Scientist: The target is a BIG2 domain-containing protein from Acidobacteriota, possibly a single domain of it: MAIGILLAGFLLPSCGFKRKLVSITMIPSTATLTGPGVNIQFQAIGNYEHPPDHGDISNSVNWASAAPQIVTIDQAGLATSTTGCGTGITITATAHSDPHDSESGVVIGTATVAVAQPGGICP

The starting binder is a nanobody, numbered sequentially along its chain: QVQLVESGGGLAKPGGSLRLSCVATGTISSINFMGWYRQAPGKDRELVAEIKSDGFALYADSVKGRFTISRDDAKNAVYLQMSDLKSEDTAVYYCNIHLFEVIGGRPIKYDYWGQGTRVTVSS

The two are predicted to dock like this:
């Protein structure tokens, strides 16, 4: 009795078995924007295990500003000051540890922004 | 004009220890990532360990628990303490640094490599 196993039909392309994202490094980690309409580009650098590696994932993370009325951030990580003022404003970049599995863990990178206005005048 | 000078390689017996050192010289802003790669004969270069400016470190699975990476930012130096050495650790070890400067509101990456220091583990 010969048991032939056709493994070609059982060998699916590997998906979801990728490096594990373990942290996000924000570049820059702090910034001060002076005046309205000033731009700064943030980068999110993903740090991985298995094997260890890092890479730019700025276009693959969810970007958020803790105070968008003072500093906004777009989906590519470009921050823009408004006419508001503030210090200690958190910019976050959020991704799953496996980008192909929404059930995997959540990894968050943070940066801190201050917005100042010319002459120190804030509304 | 950044140069990396590695030292500390050489011959070790199995179970022995070596400490690799790498000092970056030249006009250098803050270094975001410092690390060690290795290349064994007939193999691709692999990341061994990397340490970020906040002290968070990543290791290849094959060296976890045996190797320790550390950095000294006052000296712009990175170290690799290698313990419980094995024959499979035989390779040329390369120091690597990455730094970013924000120019015109945009992060620019600078990447530098050392010349390599040979580690040989044999009876």
């Amino acid at each position: 009795m010969a048991i032939g196993i056709l493994l070609a039909g059982f060998l699916l392309p590997s998906c979801g078995f990728k490096r594990k994202l373990v942290s996000i490094t924000m570049i820059p980690s702090t910034a001060t924007l002076t005046g309205p309409g000033v731009n700064i580009q943030f980068q999110a650098i993903g740090n991985y295990e298995h094997p260890p590696d890092h890479g730019d994932i700025s276009n693959s993370v969810n970007w958020a500003s803790a105070a968008p009325q003072i500093v906004t951030i777009d989906q590519a990580g470009l921050a823009t000051s408004t006419t508001g003022c503030g210090t200690g404003i958190t910019i976050t970049a959020t991704a799953h540890s496996d980008p192909h599995d929404s059930e995997s863990g959540v990894v968050i990178g943070t940066a801190t922004v201050a917005v100042a206005q010319p002459g120190g005048i804030c509304p | 004009q950044v140069q990396l000078v590695e030292s500390g390689g050489g011959l070790a017996k199995p179970g022995g220890s070596l400490r690799l050192s790498c000092v970056a010289t030249g006009t250098i802003s803050s270094i975001n990532f410092m690390g060690w790669y290795r290349q064994a004969p007939g193999k691709d270069r692999e990341l061994v360990a990397e340490i970020k400016s906040d002290g968070f470190a990543l290791y290849a699975d094959s060296v976890k628990g045996r190797f320790t990476i550390s950095r000294d930012d006052a000296k712009n130096a990175v170290y690799l303490q290698m313990s419980d050495l094995k024959s499979e650790d035989t390779a040329v070890y390369y120091c690597n640094i990455h730094l970013f400067e924000v120019i015109g509101g945009r992060p620019i990456k600078y990447d530098y490599w050392g010349q390599g220091t040979r580690v040989t583990v044999s009876s």

How does it sit?

Colleague: Mostly against the target's strands. Binder Phe33 and Phe100 cover a patch formed by target Thr25, Ile27 and Ile45, while CDR3 extends to Pro28, Ile40, Gln41 and Gln43. CDR2 meets target Val22, Asn47 and His54, and the framework reaches a loop carrying His50 and Pro52. All structures and outcomes here come from prediction, with nothing measured in an assay.

Scientist: The first trial is Phe56Asn in CDR2, where the ring rests against target Val22. What happens?

Colleague: The modelled interface deteriorates sharply, leaving no reliable placement. In this setting, a small polar amide probably cannot replace the ring's hydrophobic contact.

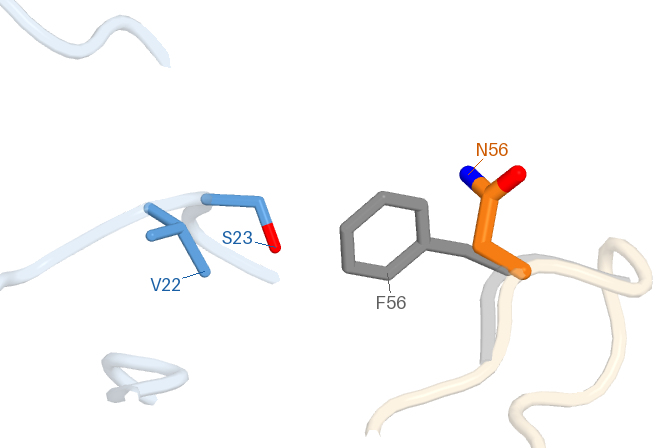
Phe56Asn near target Val22 and Ser23, with the old side chain gray, the new one orange and target residues blue. Throughout, dashed lines are the polar contacts of just the one model drawn; the text goes by what most predictions agree on, which may be fewer bonds.

Scientist: What about Phe56Arg/Ala57Pro/Phe100Tyr? Besides that ring, it changes Ala57, which has no steady contact, and Phe100, which lies on target Ile27 and Ile45.

Colleague: That is computed to be very unfavorable, and the binder's position becomes uncertain. Added polarity at hydrophobic contacts or a constrained CDR2 backbone could be responsible.

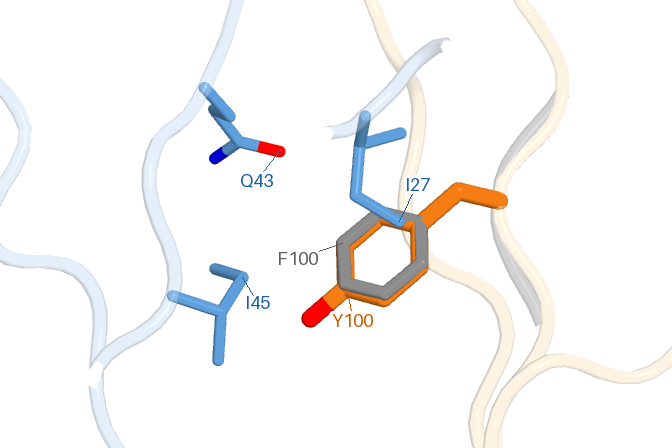
Phe100Tyr beside target Ile27, Gln43 and Ile45.

Scientist: And Ile31Leu, at a CDR1 residue with no consistent hold on the target?

Colleague: It comes out ahead in the prediction and becomes the current lead. Leu31 reaches target Ile27, and binder Lys52 gains a hydrogen bond to target Asn47. Branching farther from the backbone may suit that hydrophobic edge.

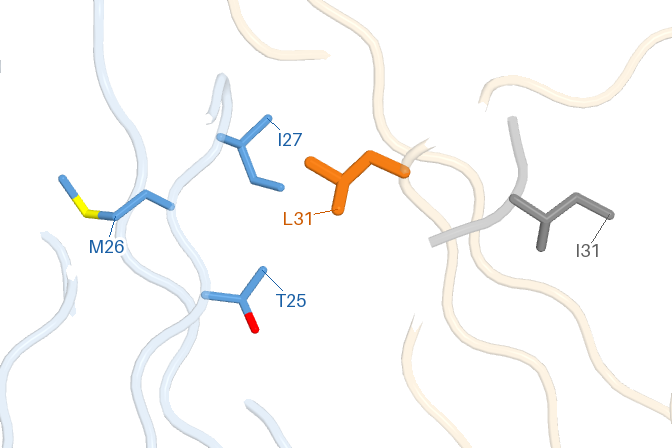
Ile31Leu with target Thr25, Met26 and Ile27.

Scientist: Arg106 in CDR3 also lacks a steady partner. How does Arg106Ser fare?

Colleague: It is predicted to be very harmful, with no dependable docking. The contacts don't explain why.

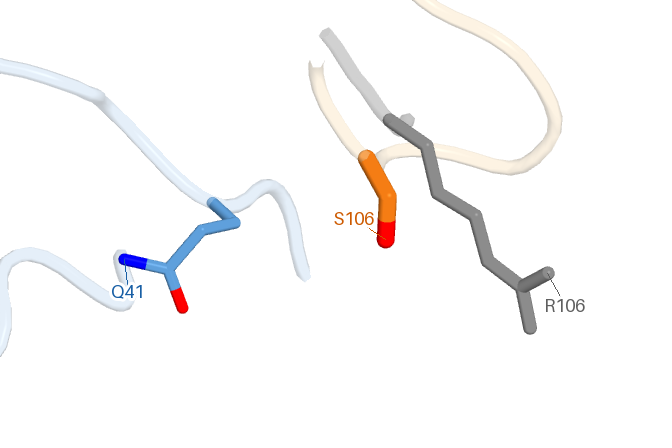
Arg106Ser near target Gln41.

Scientist: Next is Leu31Ile/Lys52Arg/Lys109Arg. Leu31 touches target Ile27, Lys52 bonds to Asn47, and Lys109 grazes His54.

Colleague: It falls far behind in the prediction, without a settled binding mode. Undoing the leucine may contribute, as may the bulkier arginines, but their effects cannot be separated.

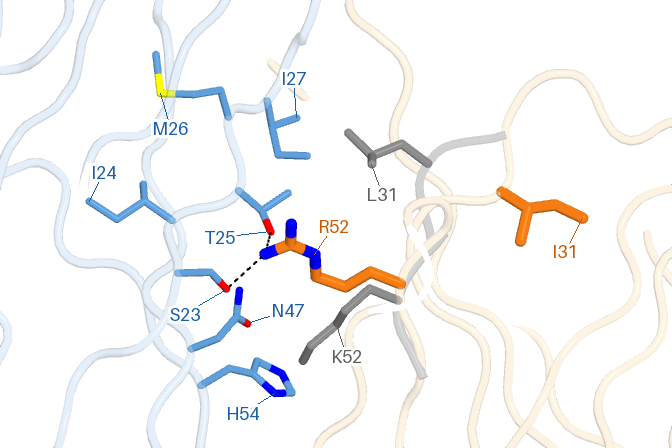
Lys52Arg and Leu31Ile along target Ser23 to Ile27, Asn47 and His54.

Scientist: What if Lys52Leu alone replaces that partner of target Asn47?

Colleague: It is predicted to weaken binding. Leu52 only brushes target Ser23, Thr25 and Asn47, although binder His98 gains a hydrogen bond to target His54. Leucine apparently gives up the lysine's bond without fitting closely enough to compensate.

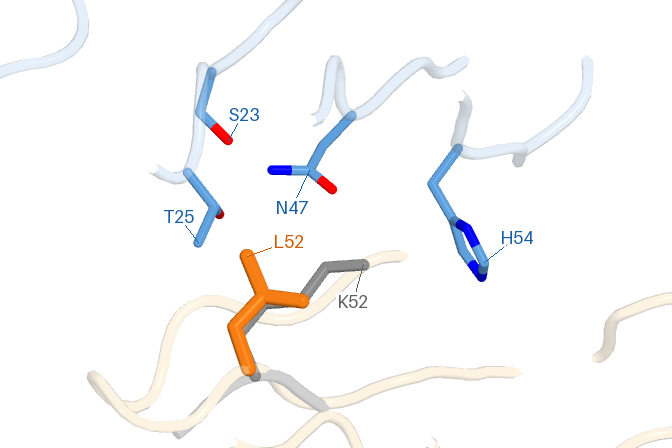
Lys52Leu among target Ser23, Thr25, Asn47 and His54.

Scientist: Consider Phe33His/Phe100Ile/Pro107Leu. Phe33 covers target Thr25, Ile45 and His54, Phe100 covers Ile27 and Ile45, and Pro107 lies against Gln41 and Gln43.

Colleague: The modelled interface deteriorates severely, and no trustworthy arrangement emerges. Changing both central rings and a loop-stiffening proline plausibly disrupts the core.

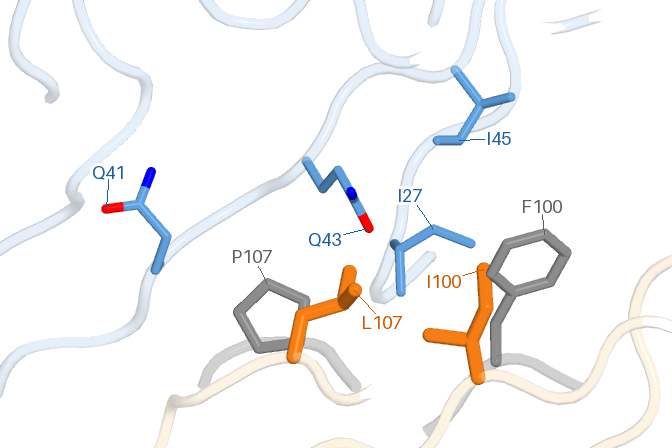
Pro107Leu and Phe100Ile facing target Ile27, Gln41, Gln43 and Ile45.

Scientist: How about Glu101Trp/Val102Phe/Gly105Thr in CDR3? Glu101 has no regular contact, Val102 touches target Ile27, Pro28 and Ile40, and Gly105 makes a backbone-to-backbone hydrogen bond with Gln41.

Colleague: The set is computed to be strongly unfavorable, with the docking unresolved. Large rings might crowd the loop, or threonine might resist a backbone shape that glycine allows.

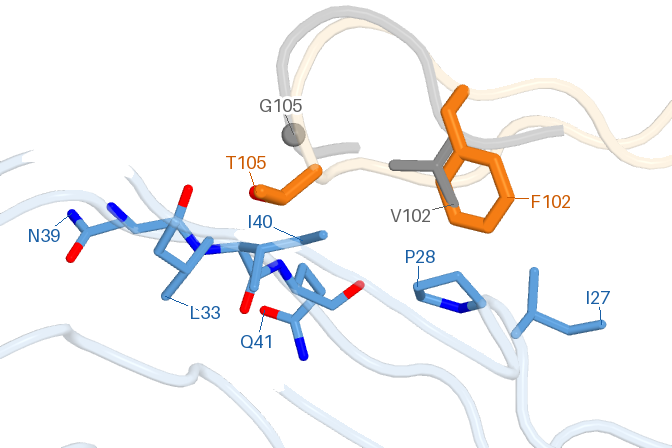
Val102Phe and Gly105Thr near target Ile27, Pro28, Leu33, Asn39, Ile40 and Gln41.

Scientist: Leu58 in CDR2 leans on target Asn47 and Glu49. What does Leu58Ile do?

Colleague: The modelled interface improves, so it joins Leu31 in the current lead. Ile58 contacts target Glu49 and Pro52, while binder Ala60 settles against that proline and Asp61 against target His50. The different branching seems to seat this side of the nanobody better on the target loop.

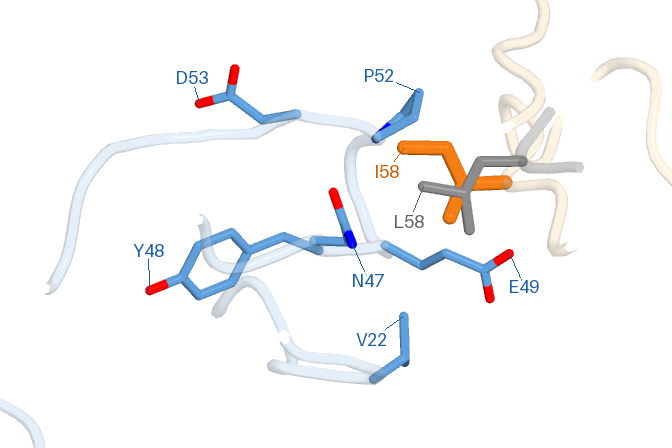
Leu58Ile with target Val22, Asn47, Tyr48, Glu49, Pro52 and Asp53.

Scientist: And Phe33His by itself, at the ring over target Thr25, Ile45 and His54?

Colleague: It is predicted to weaken binding greatly, and no convincing complex forms. Histidine is probably too small and polar to cover Ile45. This mutation alone could account for the earlier result that included it.

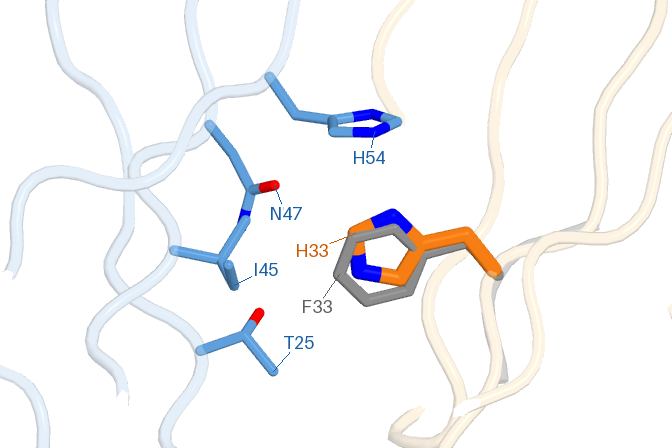
Phe33His facing target Thr25, Ile45, Asn47 and His54.

Scientist: Lys52Tyr puts a ring where lysine bonds to target Asn47. What follows?

Colleague: It comes out far behind in the prediction, with no clear orientation. Tyrosine can hydrogen-bond, but its rigid bulk may not fit here.

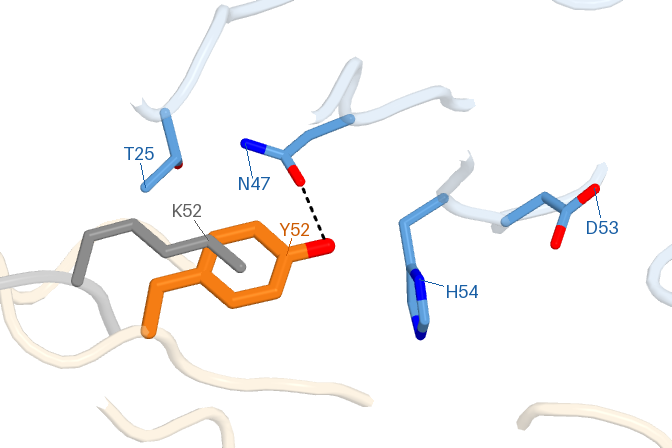
Lys52Tyr near target Thr25, Asn47, Asp53 and His54.

Scientist: What about Ile58Lys, where isoleucine meets target Glu49 and Pro52?

Colleague: That is predicted to be highly harmful, and the binder finds no secure seat. Despite the nearby glutamate, compact hydrophobic packing appears to matter more than a possible salt bridge.

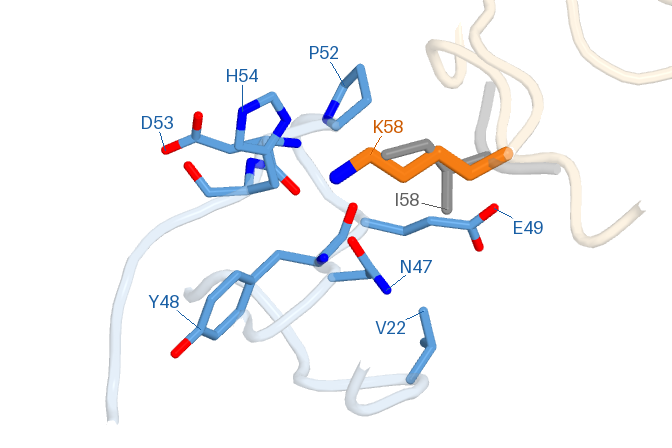
Ile58Lys with target Val22, Asn47 to Glu49 and Pro52 to His54.

Scientist: Lys109 only skims target His54. How does Lys109Pro turn out?

Colleague: It is computed to be unfavorable. Pro109 makes no lasting contact. Binder Pro107 gains target Ile27, but Leu31 loses that residue and Val102 loses target Ile40. Proline may reshape CDR3 and shift contacts some distance away.

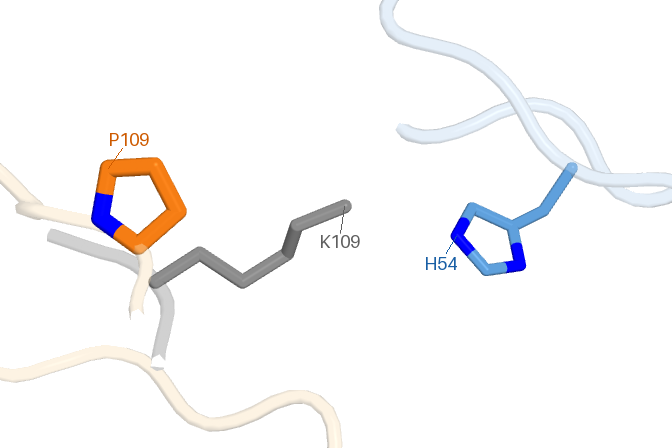
Lys109Pro near target His54.

Scientist: Now take Lys52Pro/Phe56Arg/Ile58Lys. Lys52 bonds to target Asn47, Phe56 rests on Val22 and Ser23, and Ile58 on Glu49 and Pro52.

Colleague: The modelled interface deteriorates heavily, with no credible placement. Ile58Lys did as much alone, so this says little about the other mutations.

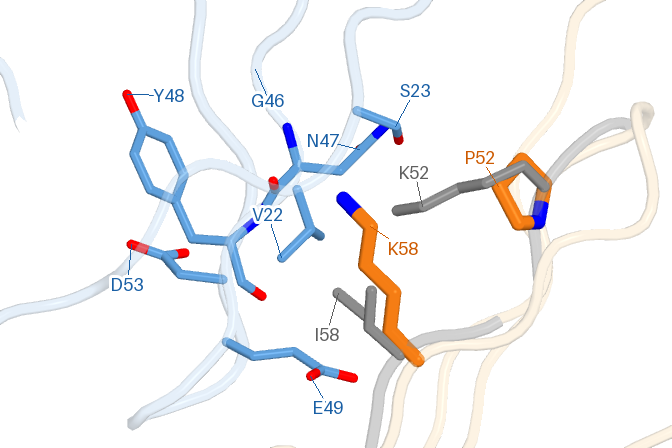
Ile58Lys and Lys52Pro near target Val22, Ser23, Gly46 to Glu49 and Asp53.

Scientist: Phe56Tyr adds a hydroxyl to the ring on target Val22 and Ser23. What is the effect?

Colleague: It is predicted to weaken binding substantially. Tyr56 still touches both residues, so the contacts offer no explanation. Perhaps the hydroxyl is poorly accommodated.

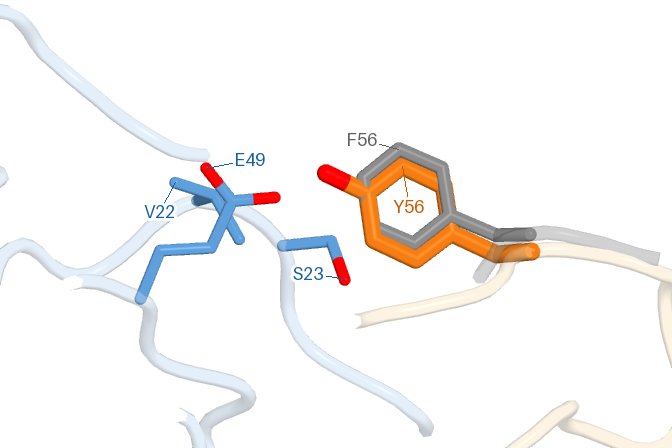
Phe56Tyr beside target Val22, Ser23 and Glu49.

Scientist: And Ser53Phe, at a CDR2 serine without a stable target contact?

Colleague: That is predicted to be helpful and enters the current lead. Phe53 spreads over target Thr25, Ile27 and Ser29. Binder Lys109 gains a hydrogen bond to target His54, while Leu31 loses touch with target Ile27. The ring likely buries surface that serine could not reach.

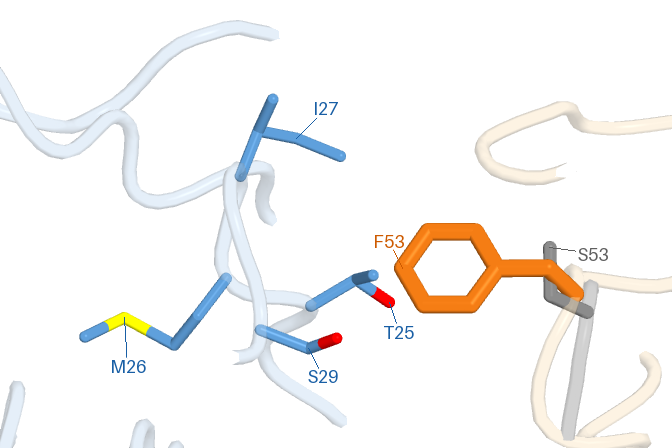
Ser53Phe with target Thr25, Met26, Ile27 and Ser29.

Scientist: What of Lys52Pro/Phe56Asn/Val102Met? Lys52 holds target Asn47, Phe56 lies on Val22 and Ser23, and Val102 on Pro28 and Ile40.

Colleague: It comes out ahead in the prediction and is kept. Binder Pro52 meets target Thr25, Asn56 touches Ser23, and Met102 retains the valine's partners. Binder Leu31 regains target Ile27, Glu50 presses on His54, and Asp54 hydrogen-bonds to Thr25, though Lys109 loses its bond to His54. Phe56Asn was very unfavorable alone in the starting design, so context seems to matter. Proline and the neighboring Phe53 may set CDR2 differently, but no single mutation can take the credit.

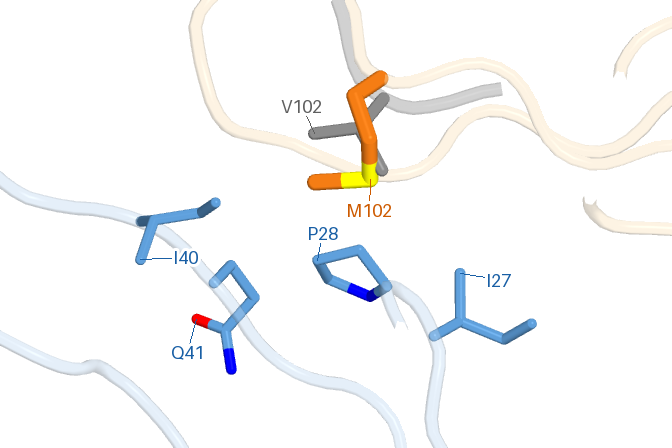
Val102Met with target Ile27, Pro28, Ile40 and Gln41.

Scientist: Which design is best overall?

Colleague: That one, carrying Ile31Leu/Lys52Pro/Ser53Phe/Phe56Asn/Leu58Ile/Val102Met. It comes out far ahead of the start in the prediction, with a confidently modelled interface.

Its sequence is: QVQLVESGGGLAKPGGSLRLSCVATGTISSLNFMGWYRQAPGKDRELVAEIPFDGNAIYADSVKGRFTISRDDAKNAVYLQMSDLKSEDTAVYYCNIHLFEMIGGRPIKYDYWGQGTRVTVSS

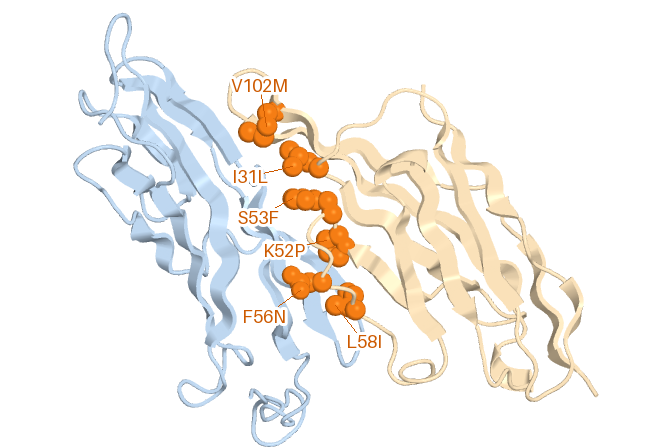
The whole final complex, with the target pale blue, the binder pale orange and side chains that differ from the start as orange spheres.

Scientist: So what does this target want from a binder?

Colleague: The predictions favor hydrophobic cover over target Thr25, Ile27 and Ile45, from phenylalanines at binder positions 33, 53 and 100, with leucine at 31. In CDR3, they favor a nonpolar side chain at 102 against target Pro28 and Ile40, with Gly105 bonding to the Gln41 backbone and Pro107 alongside. At the other end, isoleucine at binder position 58 suits target Glu49 and Pro52.

Polar contacts complete the modelled interface: binder Glu50 with target His54, Asp54 with Thr25, Asp61 with His50, and both the Tyr59 backbone and a Lys64 salt bridge with Glu49.

The predictions argue against histidine at binder position 33, leucine or tyrosine at 52, tyrosine at 56, lysine at 58, serine at 106 and proline at 109. Positions 52 and 56 are best judged together with their surroundings: lysine and phenylalanine suit the earlier designs, while proline and asparagine are favored only as a set with Met102, in a binder already carrying Leu31, Phe53 and Ile58.